Q: How can a small protein grip a site where greasy helical surfaces lie among charges of both signs? The target is the C-terminal domain of glutathione S-transferase sirG from Leptosphaeria maculans.

Target sequence: DLWERTQVNNWLTLHTAALGATGKYWLYFSAIHPEKIPAVIEKLANNIKVQYDILERRLSEKGQKYIALPDRPTIADVANLPFVTEELALKAGLRLGDWPNLQAWSEKMLARPSVQKALSQKFRPS

Starting minibinder: MIDFEGKNVRELVEELKKEGYKEVFEEYDEKKDEIVKALLISEKTFSVIFIFAEDDGDYDVIVHN

Structure prediction before any mutation:
């Protein structure tokens, strides 16, 4: 469907240029870089906060249960998920509860045993 | 290269750390005695790996290059 492809491409592109990029640099300076540089870490955390605001607004639209499409997850949702967890948010000085629709979306994504897999694979232990 | 098949989350996390990934966080479930969530990043490739367990004991892996 052309409309659906356009929505997925738009939101995936936004992620790649925004939360995906800023989230990875925040992770680098917080977890890998040998020196903790508070001004850099704080700036990147503020950037994450801005991206959470954008995602919250999207998910607050009537009937918008997922990021790109209203009723089902896509690769746009999967790409965002690693950067929208309670654990990462807390390390960045943020609380997902401040973005209630985003928090609900994250919990829903993490609870699904059949999450659609553009960027993920399902594995069985042993 | 890491083979995801046949490993539990704890084993996968330890193998990723040996391959140079830095663990950012993990969630340990004391009742199950299992790691149920983990996020790791590689400085070398700038790749992020997110692992989370499903209700049925399987897990999903998201690789973000």
């Amino acid at each position: 469907d052309l409309w659906e492809r356009t929505q997925v491409n738009n939101w995936l592109t936004l992620h790649t240029a925004a939360l995906g990029a800023t989230g990875k640099y925040w992770l680098y300076f917080s977890a890998i870089h040998p020196e903790k540089i508070p001004a850099v870490i704080e700036k990147l955390a503020n950037n994450i906060k801005v991206q959470y605001d954008i995602l919250e607004r999207r998910l607050s639209e009537k009937g918008q249960k997922y990021i790109a499409l209203p009723d089902r997850p896509t690769i746009a949702d999967v790409a965002n998920l690693p950067f929208v967890t309670e654990e990462l948010a807390l390390k960045a000085g943020l609380r997902l509860g401040d973005w209630p629709n985003l928090q609900a979306w994250s919990e829903k994504m993490l609870a699904r045993p059949s999450v659609q897999k553009a960027l993920s694979q399902k594995f069985r232990p042993s | 290269m890491i083979d995801f098949e046949g490993k539990n989350v704890r084993e996968l996390v330890e193998e990723l750390k040996k391959e140079g990934y830095k663990e950012v966080f993990e969630e340990y479930d004391e009742k199950k005695d299992e790691i149920v969530k983990a996020l790791l990043i590689s400085e070398k490739t700038f790749s992020v790996i997110f692992i989370f367990a499903e209700d049925d004991g399987d897990y999903d892996v998201i690789v973000h290059n």

A: It must cover nonpolar surface while accommodating polar neighbors. All structures and outcomes here are computational predictions, with nothing measured at the bench.

Q: In the binder, Glu27 (strand 1) lies near target Glu87, Glu43 (loop) touches target Ile32, and Phe46 (strand 3) meets target Lys24, Tyr25 and Tyr28. What do E27R, E43K and F46G do?

A: Predicted affinity rises, making this the current lead. Arg27 forms a salt bridge with Glu87, Lys43 keeps Ile32, and Gly46 only grazes Lys24. Relieving repulsion probably helps, though no mutation is isolated.

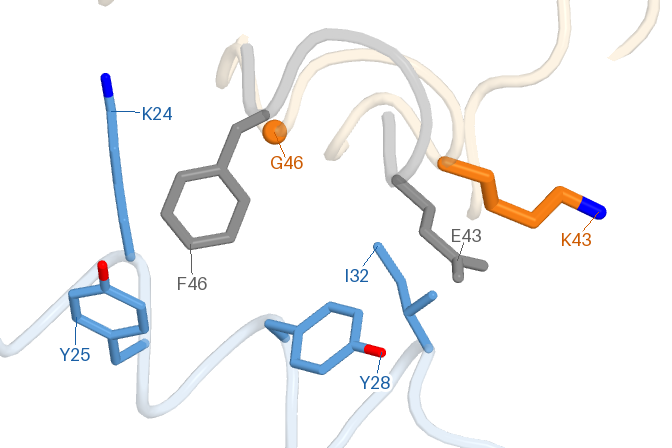
F46G and E43K near target Lys24, Tyr25, Tyr28 and Ile32, with old side chains gray, new ones orange and target residues blue. Here and below, any dashes link polar atoms that lie close in one sampled model; the description keeps to bonds found in a majority of the models.

Q: What about F25H, S42F and I62F? Phe25 (strand 1) covers target Thr85, Glu87 and Leu88, Ser42 (strand 2) brushes target Ile32, and Ile62 (strand 4) contacts target Val78, Leu81 and Pro82.

A: The variant is a far poorer predicted binder, with no reliable placement. A bulky ring at 62 or a more polar one at 25 may spoil the fit.

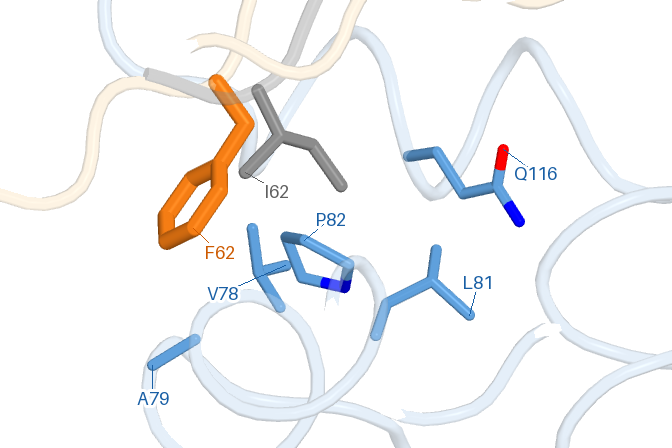
I62F beside target Val78, Leu81 and Pro82.

Q: And E19H, F25L, R27H and K37N? Glu19, in the binder's helix, has no stable contact; Lys37 (strand 2), like Arg27, pairs with target Glu87.

A: Predicted affinity falls. Leu25 keeps target Glu87 and Leu88, and His27 hydrogen-bonds to Glu87, but both salt bridges disappear, a plausible cost.

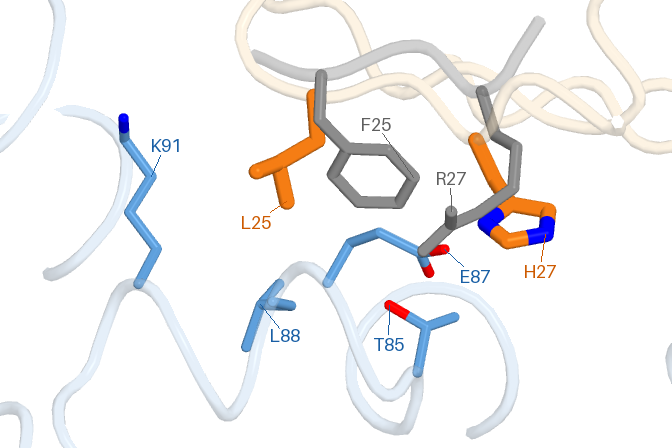
F25L and R27H near target Glu87, Leu88 and Lys91.

Q: Take I2V, R27E, K44N and V61S. Binder loop residues Ile2 and Lys44 lack lasting contacts, Arg27 binds target Glu87, and Val61 (strand 4) skims target Ser120.

A: This is computed to be strongly unfavorable. Ser61 gains a backbone hydrogen bond to Ser120, but Glu27 again faces Glu87, and binder His64 loses its hydrogen bonds to target Lys24. Repulsion likely contributes.

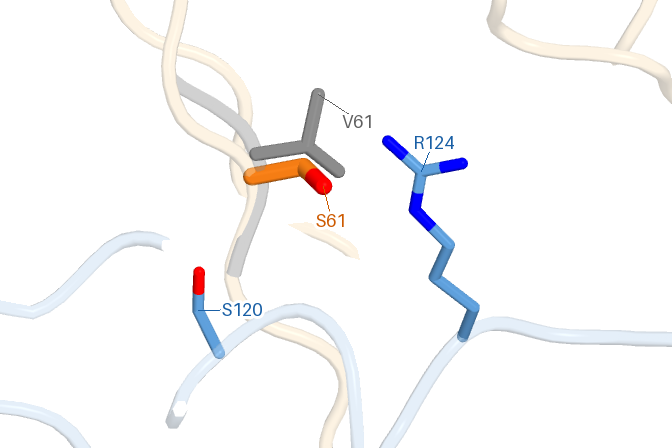
V61S with target Ser120 and Arg124.

Q: How do F4I, E19D and R27N fare? Besides Arg27's salt bridge, they involve loop residue Phe4, which rests on target Phe123.

A: Predicted affinity is about unchanged, so the current lead stays. Ile4 keeps Phe123 and Asn27 hydrogen-bonds to target Glu87, suggesting a neutral donor suffices while binder Lys37 remains.

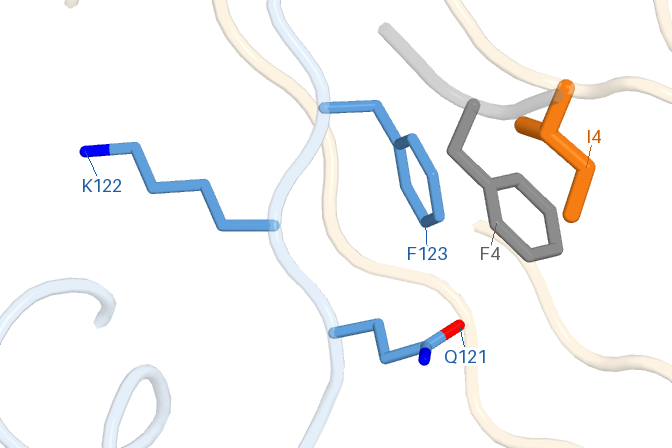
F4I beside target Phe123.

Q: Consider K37R, E54I, D60S and H64D. Glu54 (strand 3) grazes target Pro113 and Lys117. On strand 4, Asp60 touches target Gln116, while His64 hydrogen-bonds to target His15 and Lys24 and lies against Ala79 and Phe83.

A: The variant is computed to be roughly neutral and is not kept. The binder shifts, with Arg37 still pairing with target Glu87, Ile54 meeting Pro113 and Ser60 bonding to target Ser120. Asp64 holds His15 and forms a salt bridge with Lys24, perhaps compensating for the ring.

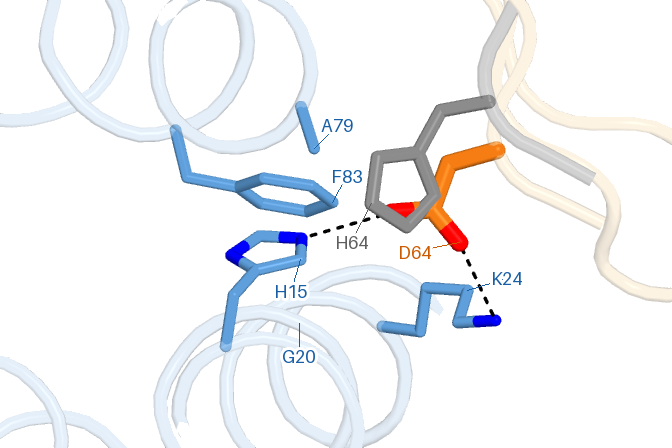
H64D among target His15, Lys24 and Phe83.

Q: What of Y21I, F50S and V63Y? Tyr21 (strand 1) has no regular partner, Phe50 (strand 3) covers target Leu81, Pro82, Thr85 and Leu110, and Val63 (strand 4) brushes target Gln121.

A: Predicted affinity falls sharply, leaving the pose uncertain. Serine is probably too small and polar for that largely hydrophobic patch, though the other mutations may contribute.

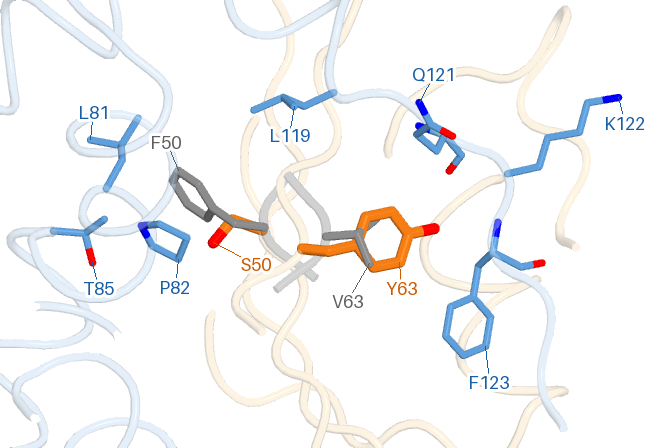
F50S and V63Y overlaid on the earlier pose, near target Leu81, Pro82 and Gln121.

Q: Suppose E19W, S42M and H64T, where only His64 is closely engaged, notably with target His15 and Lys24?

A: That gives a poorer predicted binder. Trp19 and Met42 add little contact, and Thr64 merely skims target Ala79, Pro82 and Phe83. The missing hydrogen bonds likely matter.

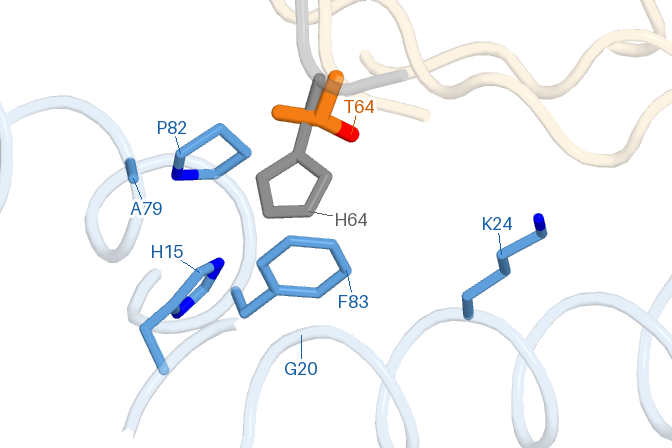
H64T near target His15, Lys24 and Phe83.

Q: And I2A, V24L, F25L and S42T? Val24 (strand 1) touches target Leu27 and Lys91, next to Phe25 on target Leu88.

A: They are computed to be highly unfavorable, and no dependable pose emerges. Reshaping adjacent side chains might disturb packing, but there are no contacts to confirm it.

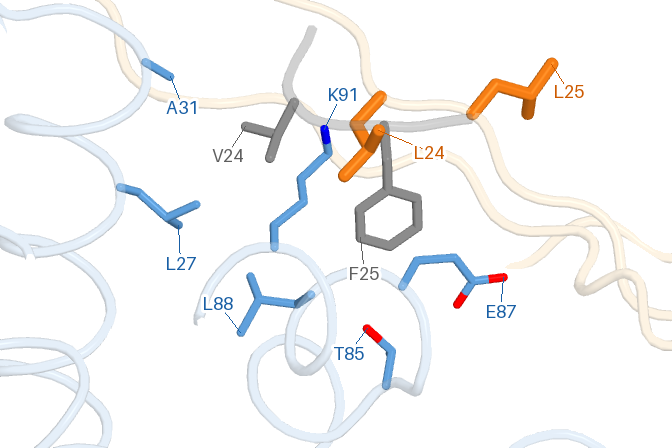
V24L and F25L overlaid on the earlier pose, near target Leu27, Leu88 and Lys91.

Q: What follows from E19I, L39F, S42A and F50M? Leu39 (strand 2) meets target Leu27, and Phe50 covers the patch around target Leu81.

A: Predicted affinity falls steeply, without a trustworthy placement. Crowding by Phe39 or the flexibility of Met50 could be responsible.

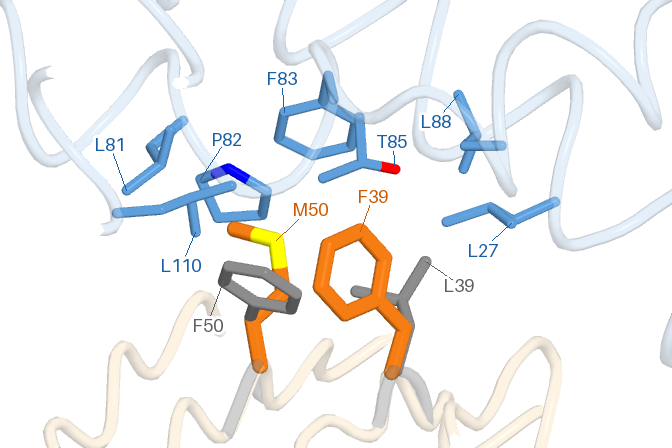
F50M and L39F overlaid on the earlier pose, near target Leu27, Leu81 and Pro82.

Q: How about S47T, F50L and Y59F? Phe50 sits on that same patch; Ser47 (strand 3) and Tyr59 (strand 4) lack persistent contacts.

A: This is a better predicted binder and becomes the current lead. Leu50 retains target Leu81, Pro82 and Thr85. Phe59 meets target Phe123 and Pro125, making a backbone hydrogen bond with the former. Binder Leu39 and Val48 gain contacts too, so compact leucine may allow closer seating, although credit cannot be assigned.

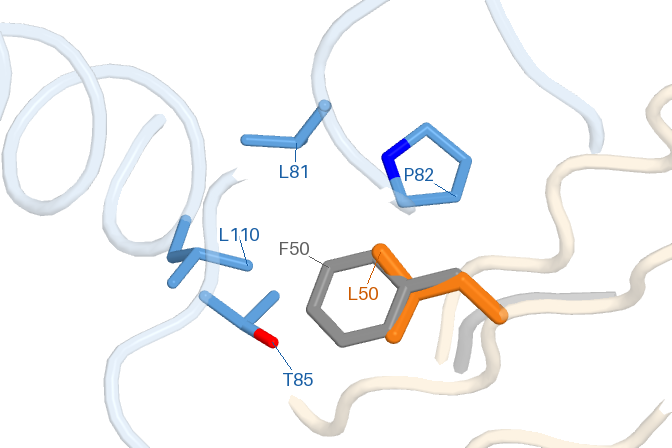
F50L against target Leu81, Pro82, Thr85 and Leu110.

Q: What do G6A, E54T, D55P and D58G bring? In the binder's loops, Gly6 has a backbone hydrogen bond to target Ser126 and Asp55 is unengaged. Glu54 touches target Pro113 and pairs with Lys122; Asp58 (strand 4) pairs with target Lys122 and Arg124.

A: The set is computed to be favorable and joins the current lead. The pose shifts: Thr54 meets target Pro113 and Ser114, Pro55 reaches target Ala111, and Ala6 and Gly58 disengage. Binder Asp3 takes over Arg124, and binder Leu12 finds target Phe123. The new seating may outweigh the lost salt bridges.

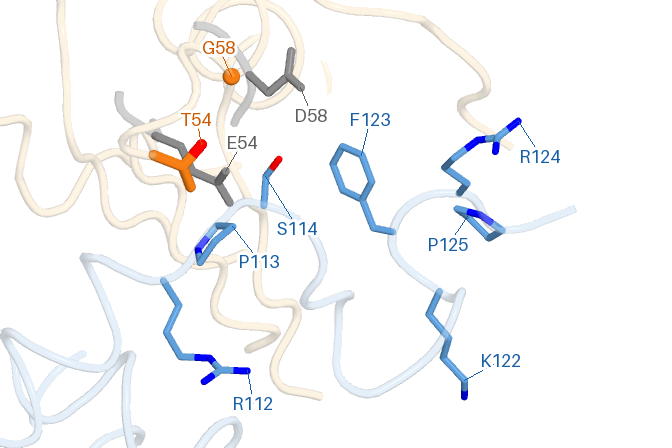
E54T and D58G near target Pro113, Ser114, Lys122 and Arg124.

Q: And E15R and E19H in the helix, with E23K on strand 1? None of these positions consistently touches the target.

A: Predicted affinity holds about level, and the current lead stands. The replacements stay unengaged, which probably explains it.

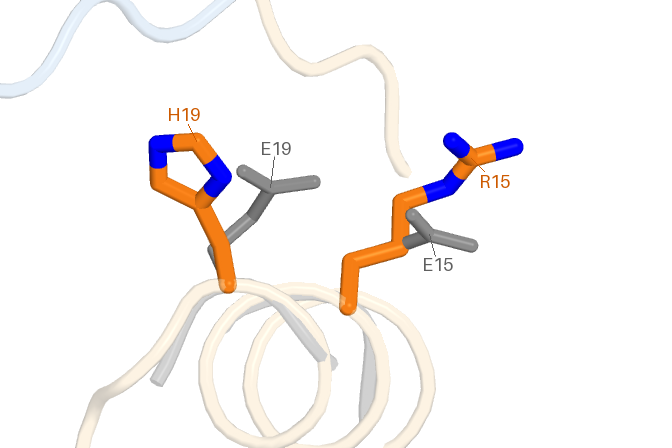
E19H and E15R, with no target residue close enough to draw.

Q: Consider K37N, F52Y, F59M and N65Q. Lys37 pairs with target Glu87, Phe52 (strand 3) covers target Leu81 and Leu110, Phe59 now grazes target Ser114, and terminal Asn65 has a backbone hydrogen bond to target Lys24.

A: The result is a poorer predicted binder. Tyr52 and Gln65 keep those partners and Met59 gains backbone hydrogen bonds, but Asn37 scarcely reaches Glu87. Both variants containing K37N lose ground, implicating that salt bridge.

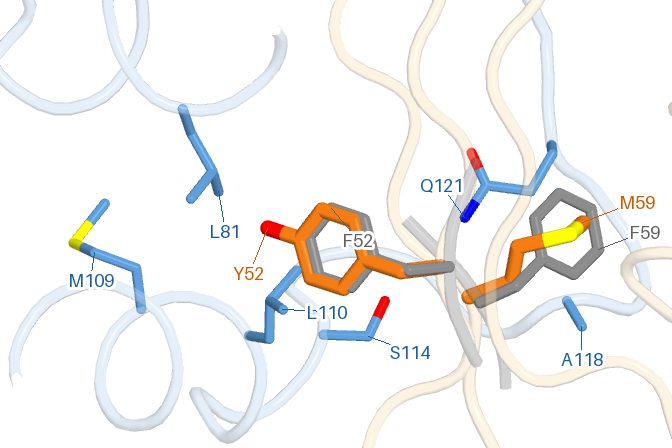
F59M and F52Y near target Leu81, Leu110, Ser114 and Gln121.

Q: What about V24A, F25K and H64E? Val24 touches target Leu27, Phe25 spans target Glu87, Leu88 and Lys91, and His64 bonds to target His15 and Lys24.

A: Predicted affinity falls greatly, and the binder has no convincing position. Since an acid at 64 is tolerated in another variant, lost nonpolar packing at 24 and 25 is a reasonable suspect, though longer glutamate may also fit badly.

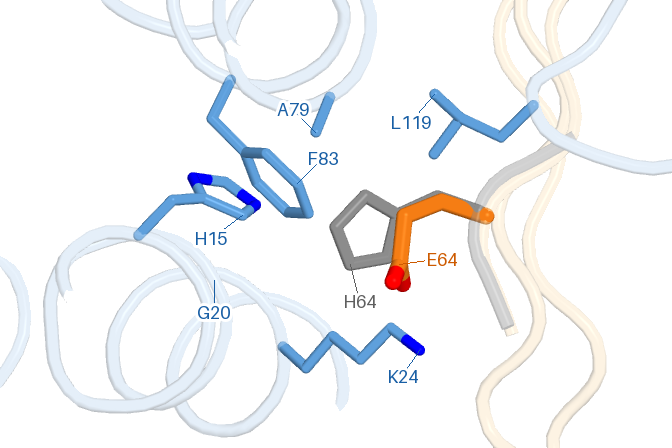
H64E overlaid on the earlier pose, near target His15, Lys24 and Phe83.

Q: And L39I, F52N, P55I and H64N? Their respective target partners include Leu27 and Pro82; Leu81 and Leu110; Ala111; and His15 and Lys24.

A: This variant is computed to be very unfavorable. Asn64 preserves the hydrogen bonds, but Ile39 moves to target Leu88, Asn52 loses Leu81 while bonding to Leu110's backbone, and Ile55 disengages. Reduced hydrophobic coverage seems the likelier cause.

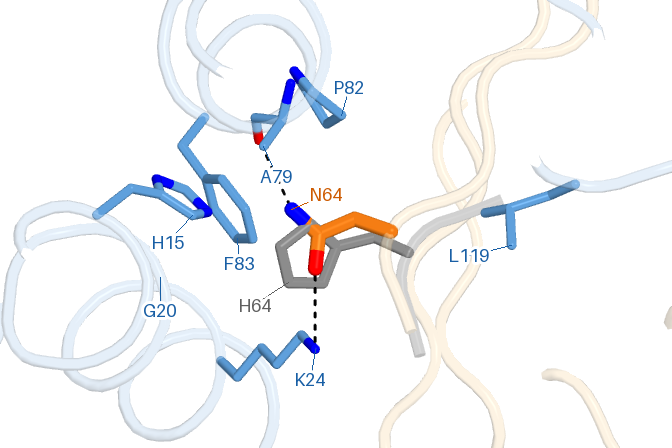
H64N among target His15, Lys24, Ala79 and Phe83.

Q: Which design comes out best overall?

A: The one carrying G6A, E27R, E43K, F46G, S47T, F50L, E54T, D55P, D58G and Y59F. It is a far better predicted binder than the start, with a confidently modelled interface.

Final sequence: MIDFEAKNVRELVEELKKEGYKEVFERYDEKKDEIVKALLISKKTGTVILIFATPDGGFDVIVHN

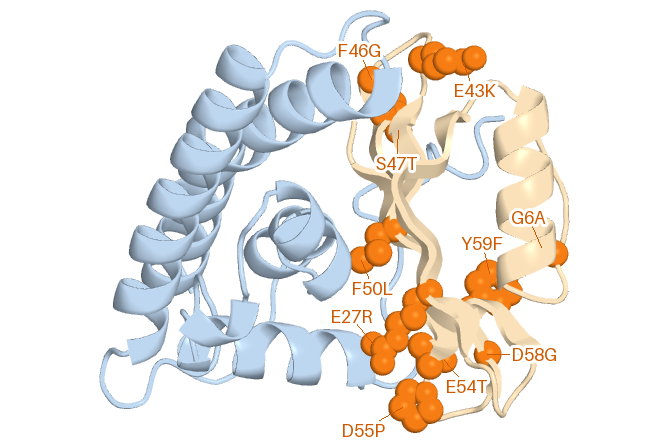
The final complex, with target pale blue, binder pale orange and side chains differing from the start as orange spheres.

Q: What does this target want from a binder?

A: The predictions favor a hydrophobic sheet face: binder Leu50, Phe52 and Ile62 around target Leu81, binder Val24 and Leu39 on target Leu27, and binder Phe25 on target Leu88. Opposite target Glu87, they favor a positive side chain at binder position 37 and a positive or neutral donor at 27. Binder position 64 suits a polar group reaching target His15 and Lys24.

Because mutations come in groups, the cautions are inferences: avoid an acid at binder position 27, polar replacements at 25, 50 or 52, and extra bulk at 24, 39 or 62.